The target is an MmcQ-like protein from the Bacteroidota/Chlorobiota group.

Target sequence: MNIEELREFCLSLKASEESFPFDDNILVFSVKGKMFCLVNITKYEFINIKCDPEEAVELREQYAEVTPGWHMNKKHWNSVQINGKISDKLLRKWIFNSYELVVKRLPKKVQEELF

Starting nanobody (VHH) sequence, numbered sequentially along the chain: EVQLVESGGGLVQPGGSLRLSCAASGFTFSDVKSIHWVRRAPGKGEELVARVLIYNGRTYYADSVKGRFTISADISKNTAYLQMNSLRVEDTAVYYCARTLGLYGGLDDLSDFDHWGQGTLVTVSS

Predicted structure:
């Protein structure tokens, strides 16, 4: 998955927005101000995605490409390498799961306005 | 030991202004990537109000305070500030200063913060 494909998929998710809240190299995708995917666009080596804490540990044990989220809260975030070993289908699934976790934690009133 | 101490809260009328301070000890701002202001209002959860990145000066503001609040940091005084203008009754809250566990945190989840101050109460009432 190249950066254009990643960007296109993240922005296809309802109410998702892109920004550079930290620096010009870190592209962040968020919904209602809550981050669900981060990527360094100049190096483009891995993405940071939110994950259920128990599942996050399980994925790190199952996939060598999955590590504790770089520069993130390690309990809630994983880094996933973009080196071809993780399929595009699986990457899209994990990004979507991250988006859903973030949406689920929004106030119910906000969730109803989105959908 | 890392400490953050907020001050400058008080009672103010709607439309008024207040300046909050957050004094840090046990670390220096030059060693930290960001400082945040978070508020807790009655009947609402915690809300990220503002953040400043120390290394490049980049700021973030919640939509509810954009154009009214300004965050800043004085590295030489190891102190962050929140200038609050055009205050509204909805701004009534306890205001906390906080720092994050990671460089890319603190925008969306309170579990991203590893140290909090004790808070300072701001009451906006006529």

All structures and outcomes described here are predicted rather than measured, and real binding may differ.

## Round 1: R58E

The first mutation is R58E, in CDR2 of the binder, and predicted binding is weakened relative to the starting design. The change swaps a positive side chain for a negative one. Neither version can be placed reliably on the target, so no particular contact accounts for the loss. The starting design remains the running best.

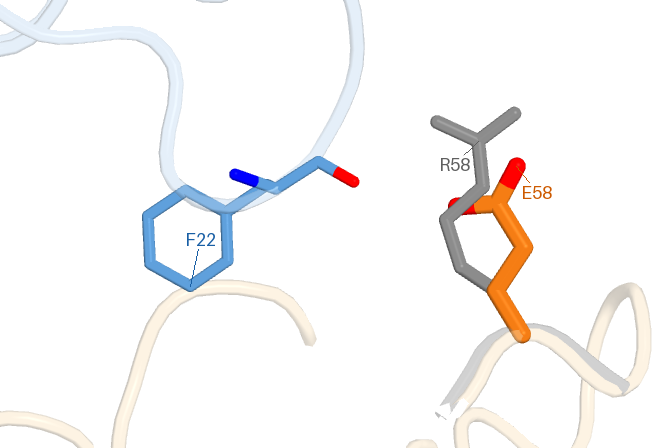
R58E near target F22, with the earlier binder laid onto the new pose; close-ups show the old side chain in gray, the new one in orange and target residues in blue. Throughout, dashed lines are the polar contacts of just the one model drawn; only those that persist from model to model count as bonds in the text.

## Round 2: Y104H

When introduced into CDR3, Y104H is predicted to impair binding. Histidine retains an aromatic ring but is smaller and more polar than tyrosine. The binding geometry is uncertain both before and after the mutation, which leaves the cause open, and Y104 stays.

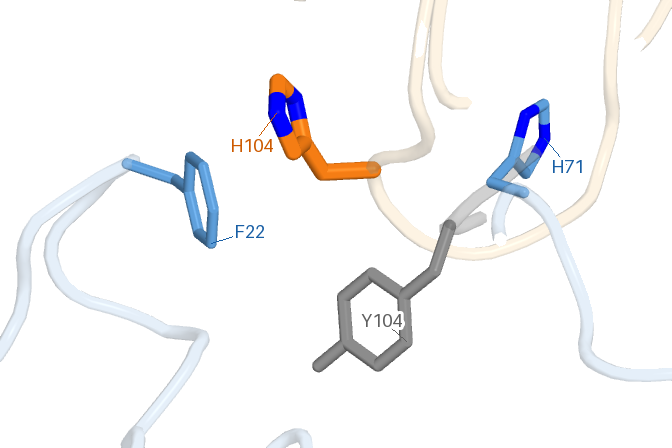
Y104H with target F22 and H71, the earlier binder superimposed on the new pose.

## Round 3: S111P

Introducing S111P into CDR3 lowers the binder's expected affinity. Proline restricts the backbone and removes an amide hydrogen, which could disfavor a useful loop shape. Without a dependable pose for either design this is only a conjecture, and the mutation is dropped.

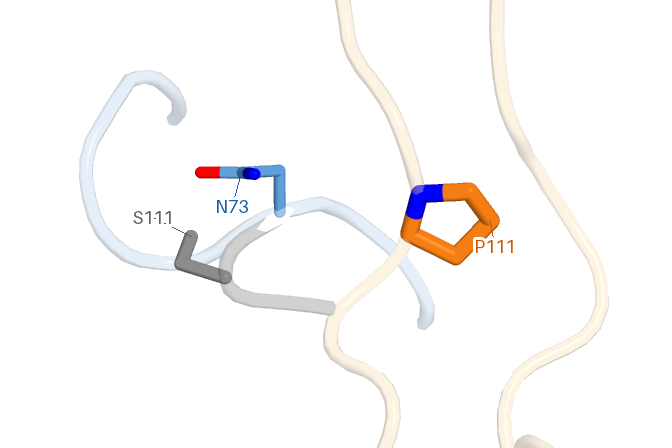
S111P beside target N73, with the earlier binder overlaid on the new pose.

## Round 4: G102T

Against the running best, G102T is predicted to bind more strongly. For the first time the nanobody takes up a well-defined position, in which the new T102 in CDR3 rests against target M72.

Glycine has no side chain and leaves a loop very flexible, whereas the branched threonine limits backbone motion and offers a methyl group suited to a nonpolar methionine. Either effect may help to settle the complex. G102T is carried forward.

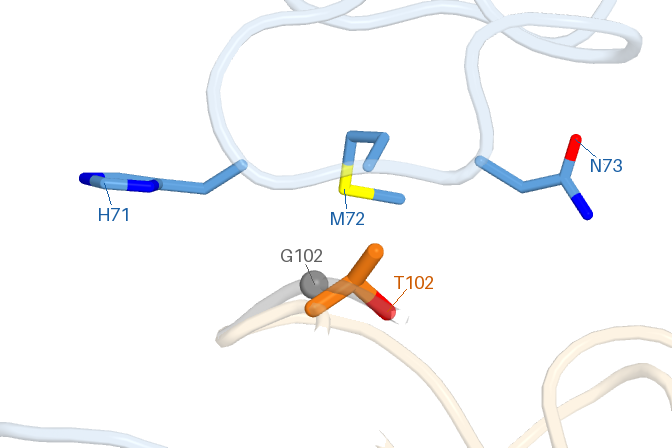
G102T with target H71, M72 and N73.

## Round 5: Y104Q

The modelled complex with the Y104Q variant is less tight than that of the running best. Binder Y104 lies among target F22, I26, L38, H71 and M72, and its backbone forms a hydrogen bond with the backbone of H71. With glutamine in its place, the binder no longer has a clear position on the target.

This largely nonpolar pocket probably needs a broad ring, which a flexible polar amide cannot replace. Y104 is retained.

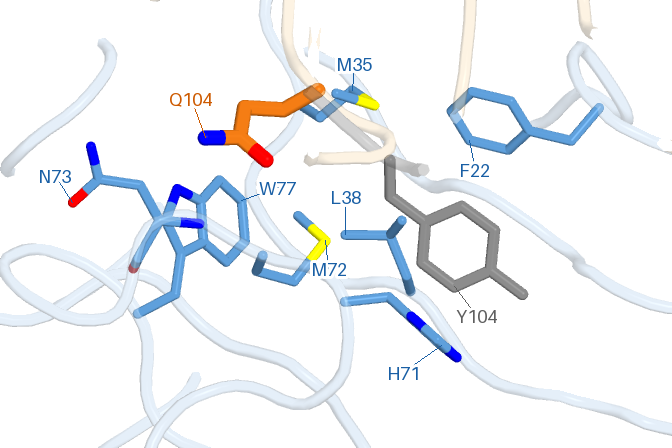
Y104Q among target F22, M35, L38, H71, M72, N73 and W77.

## Round 6: S111V

For S111V, computed binding is essentially unchanged. Binder S111 only grazes target N73 and H76, and valine does the same. Elsewhere, binder D108 loses its packing against target K34 at no evident cost. Position 111 appears too peripheral for added nonpolar surface to pay off, and the running best keeps serine.

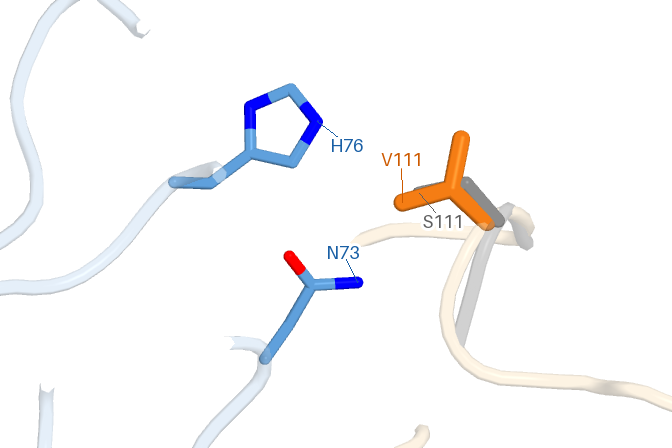
S111V next to target N73 and H76.

## Round 7: S111T

In this binder, S111T has no appreciable effect on predicted binding. Threonine preserves the hydroxyl of serine and adds a methyl group. It keeps the faint contact with target N73 and loses the one with H76, which suggests that the latter contributes little. The mutation is not adopted.

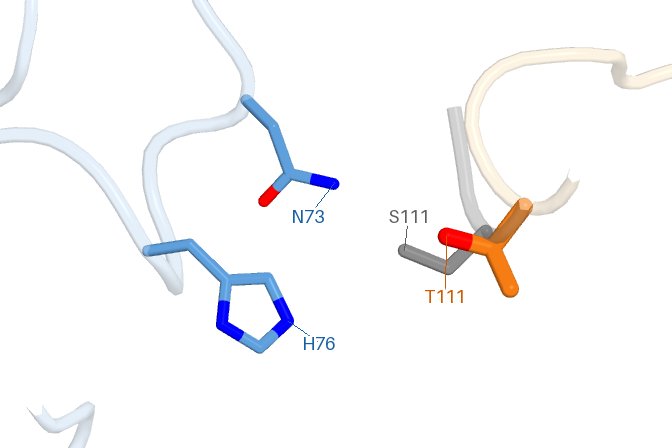
S111T alongside target N73 and H76.

## Round 8: D108K

Introducing D108K into CDR3 keeps the expected affinity about where it was. Binder D108 lies against target K34, whereas the lysine lies against G33 and makes a backbone hydrogen bond to K34. A hydrogen bond between binder D112 and target N73 disappears.

The gains and losses may cancel. Tolerance of a charge reversal also suggests that a negative charge at 108 is not essential in this design. The running best is unchanged.

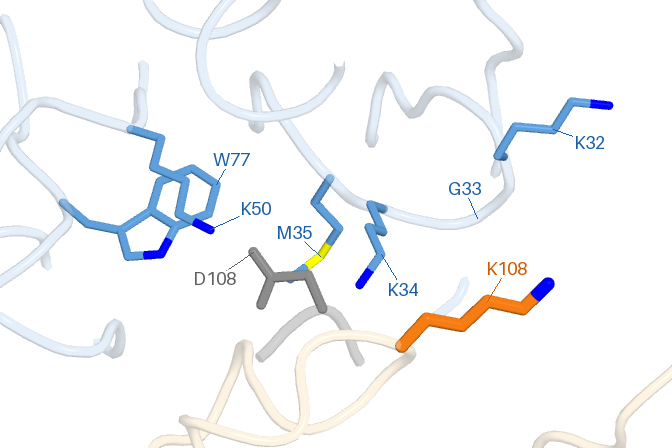
D108K with target K32, G33, K34, M35, K50 and W77.

## Round 9: D108Y

Compared with the running best, D108Y gives weaker predicted binding. Where aspartate meets only target K34, tyrosine spreads over P21, G33, K34 and M35 and adds a backbone hydrogen bond to K34.

The broader contact does not explain the decline. One possibility, given that the flexible lysine is tolerated, is that a rigid, bulky ring fits this part of the loop poorly. D108 stays.

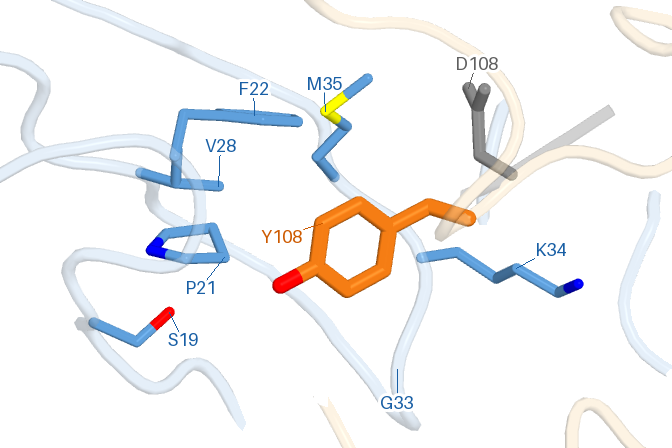
D108Y and nearby target residues, including P21, G33, K34 and M35.

## Round 10: S111A

The S111A variant is modelled to bind about as tightly as the running best. Alanine lacks the hydroxyl and retains only a glancing contact with target N73, losing that with H76.

Serine, valine, threonine and alanine thus appear interchangeable here. Only proline, tried in the starting design, fares worse, which points to the backbone mattering more than the side chain. Serine is kept.

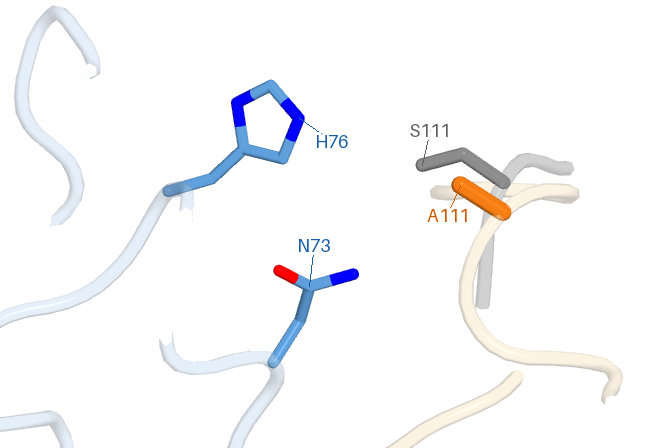
S111A near target N73 and H76.

## Round 11: L103N

With the CDR3 mutation L103N, predicted binding is again about level with the running best. Both residues lie against target H71 and share a main-chain hydrogen bond with it. Asparagine adds another hydrogen bond to H71, while binder Y55 loses its hydrogen bond to target D23.

The exchange may be roughly even, and the main-chain bond evidently does not require leucine. L103N is not carried forward.

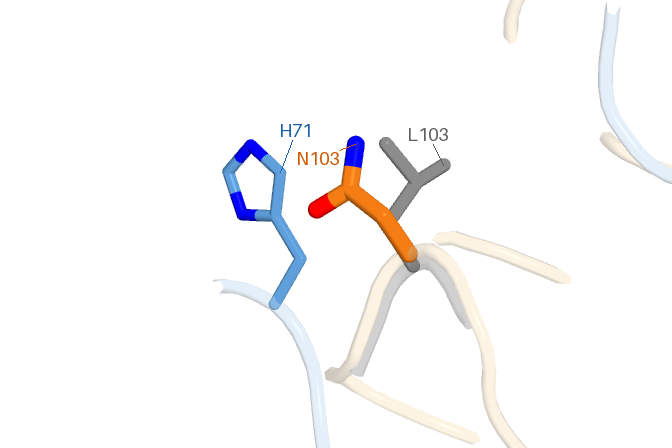
L103N beside target H71.

## Round 12: T100N

When placed in CDR3, T100N improves predicted binding. Neither threonine nor asparagine makes a persistent contact with the target. Elsewhere, binder Y55 loses its hydrogen bond to target D23, and binder D108 no longer lies against target K34.

These contacts do not account for the gain. Asparagine can hydrogen-bond to nearby backbone and allows conformations that threonine disfavors, so it may act through the shape of the loop. The running best now carries G102T and T100N.

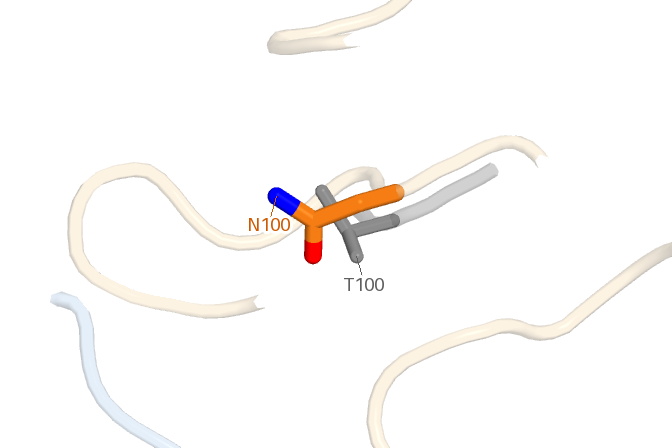
T100N, with no target residue close enough to be drawn.

## Round 13: D108W

Introducing D108W lowers the computed affinity. In the current running best, binder D108 rests against target M35 and forms a salt bridge with K50. Tryptophan gives up both for contact with G33 and K34 and a backbone hydrogen bond to K34. Binder L103 gains a main-chain hydrogen bond with target H71, but packing is lost between binder R58 and target P21 and between binder L107 and target M35.

The missing salt bridge may contribute, and the large ring may also displace its neighbors. Poor tolerance of aromatic bulk would fit the tyrosine result as well. The mutation is rejected.

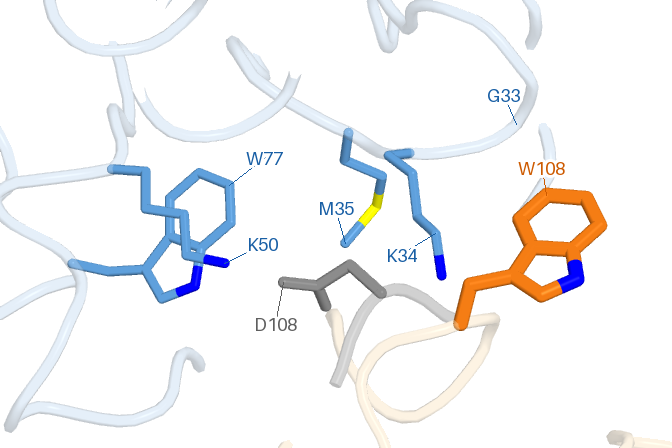
D108W with target G33, K34, M35, K50 and W77.

## Round 14: Y104F

Set against the running best, Y104F is predicted to be weaker. Phenylalanine keeps the contacts with target F22, I26, L38, H71 and M72, preserves the main-chain hydrogen bond with H71, and also reaches W70.

No lost contact explains this outcome. Because the side chains differ only by a hydroxyl, that group presumably helps, perhaps by positioning the ring or suiting a polar edge of the pocket. Y104 remains.

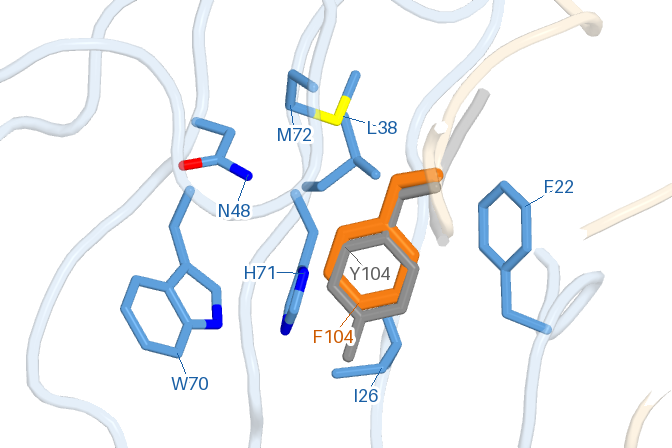
Y104F among target F22, I26, L38, N48, W70, H71 and M72.

## Round 15: Y104H

The Y104H variant, now built on G102T and T100N, is expected to bind far less tightly than the running best. Tyrosine spans the target pocket from F22 to M72, whereas histidine leaves the placement of the whole binder uncertain.

The direction agrees with round 2, and the loss of a defined pose mirrors Y104Q. A smaller, more polar ring probably cannot fill the nonpolar space beside target I26 and L38. Tyrosine is kept.

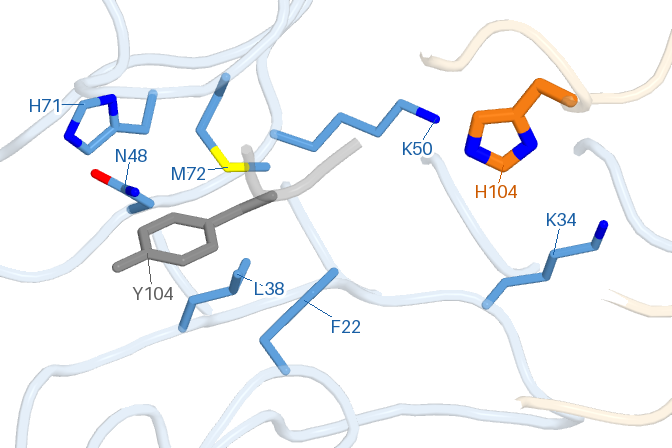
Y104H laid onto the earlier design's pose, with target F22, K34, L38, N48, K50, H71 and M72.

## Round 16: L110G

For the CDR3 mutation L110G, predicted binding is improved relative to the running best. Position 110 has no lasting contact with the target in either form, but its neighbors change partners. Binder L107 gains a main-chain hydrogen bond with target M35. Binder D108 gains a backbone hydrogen bond to target K34 while giving up its contact with M35 and its salt bridge with K50.

Glycine may give the loop the freedom to align its backbone with the target strand carrying K34 and M35. L110G joins the running best.

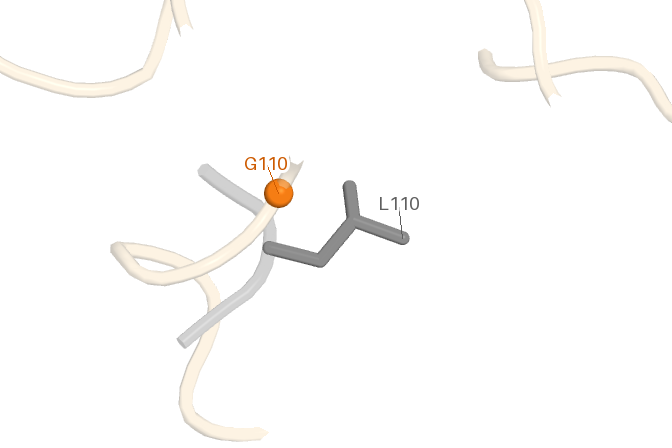
L110G, with no target residue near enough to be shown.

## Round 17: R58F

When introduced into CDR2, R58F is predicted to impair binding severely. Binder R58 runs along target P21, F22 and D23, hydrogen-bonds to the backbone of F20 and forms a salt bridge with D24. Phenylalanine keeps only the packing against F22 and D23.

Arginine seems to suit this acidic target loop because it combines reach, hydrogen-bond donors and positive charge. The decline with R58E is consistent with that reading, although the pose was uncertain then. R58 is retained.

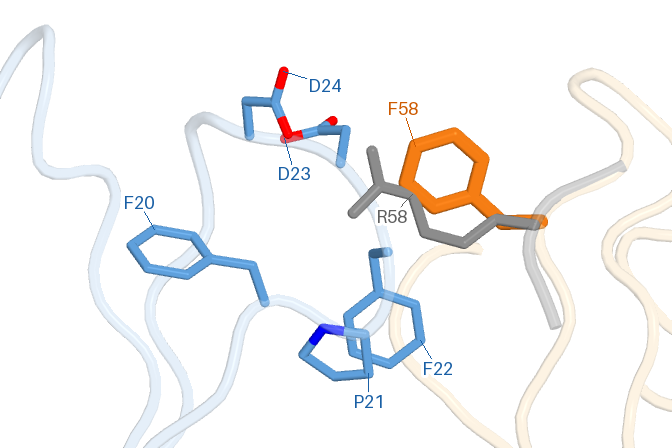
R58F with target F20, P21, F22, D23 and D24.

## The final design

The best design overall carries T100N, G102T and L110G, all in CDR3. It is predicted to bind far better than the starting nanobody, with moderate confidence in the modelled interface.

Final sequence: EVQLVESGGGLVQPGGSLRLSCAASGFTFSDVKSIHWVRRAPGKGEELVARVLIYNGRTYYADSVKGRFTISADISKNTAYLQMNSLRVEDTAVYYCARNLTLYGGLDDGSDFDHWGQGTLVTVSS

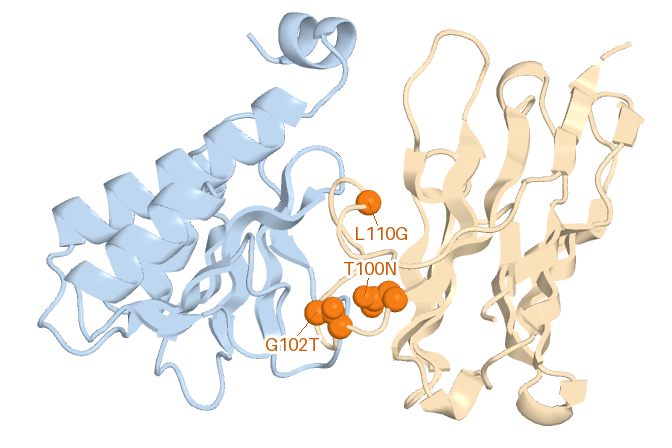
The whole final complex, with the target in pale blue, the binder in pale orange and the side chains that differ from the start as orange spheres.

## What the target favors

The predictions favor two anchors on the binder. One is tyrosine at 104, filling the pocket formed by target F22, I26, L38, H71 and M72. The other is arginine at 58, supplying a hydrogen bond and a positive charge to the target loop from F20 to D24. A compact threonine at 102, against target M72, is preferred to glycine. Asparagine at 100 and glycine at 110 are favored without steady contacts of their own, probably because they shape CDR3.

Other contacts in the final model are untested by mutation. Binder L53 and L107 provide nonpolar surface for target F22, with L107 also meeting P21 and M35, and binder R51 and N56 hydrogen-bond to the target backbone at P21 and F22. Binder D109 forms salt bridges with target K50 and R105, and binder D112 hydrogen-bonds to target N73. Framework D63 sits near target E17, a possible source of repulsion.

There is latitude for small side chains at 111, asparagine at 103 and lysine at 108, at least in the intermediate design where they were tried. The predictions argue against glutamine, histidine or even phenylalanine at 104, glutamate or phenylalanine at 58, large aromatic rings at 108 and, less certainly, proline at 111.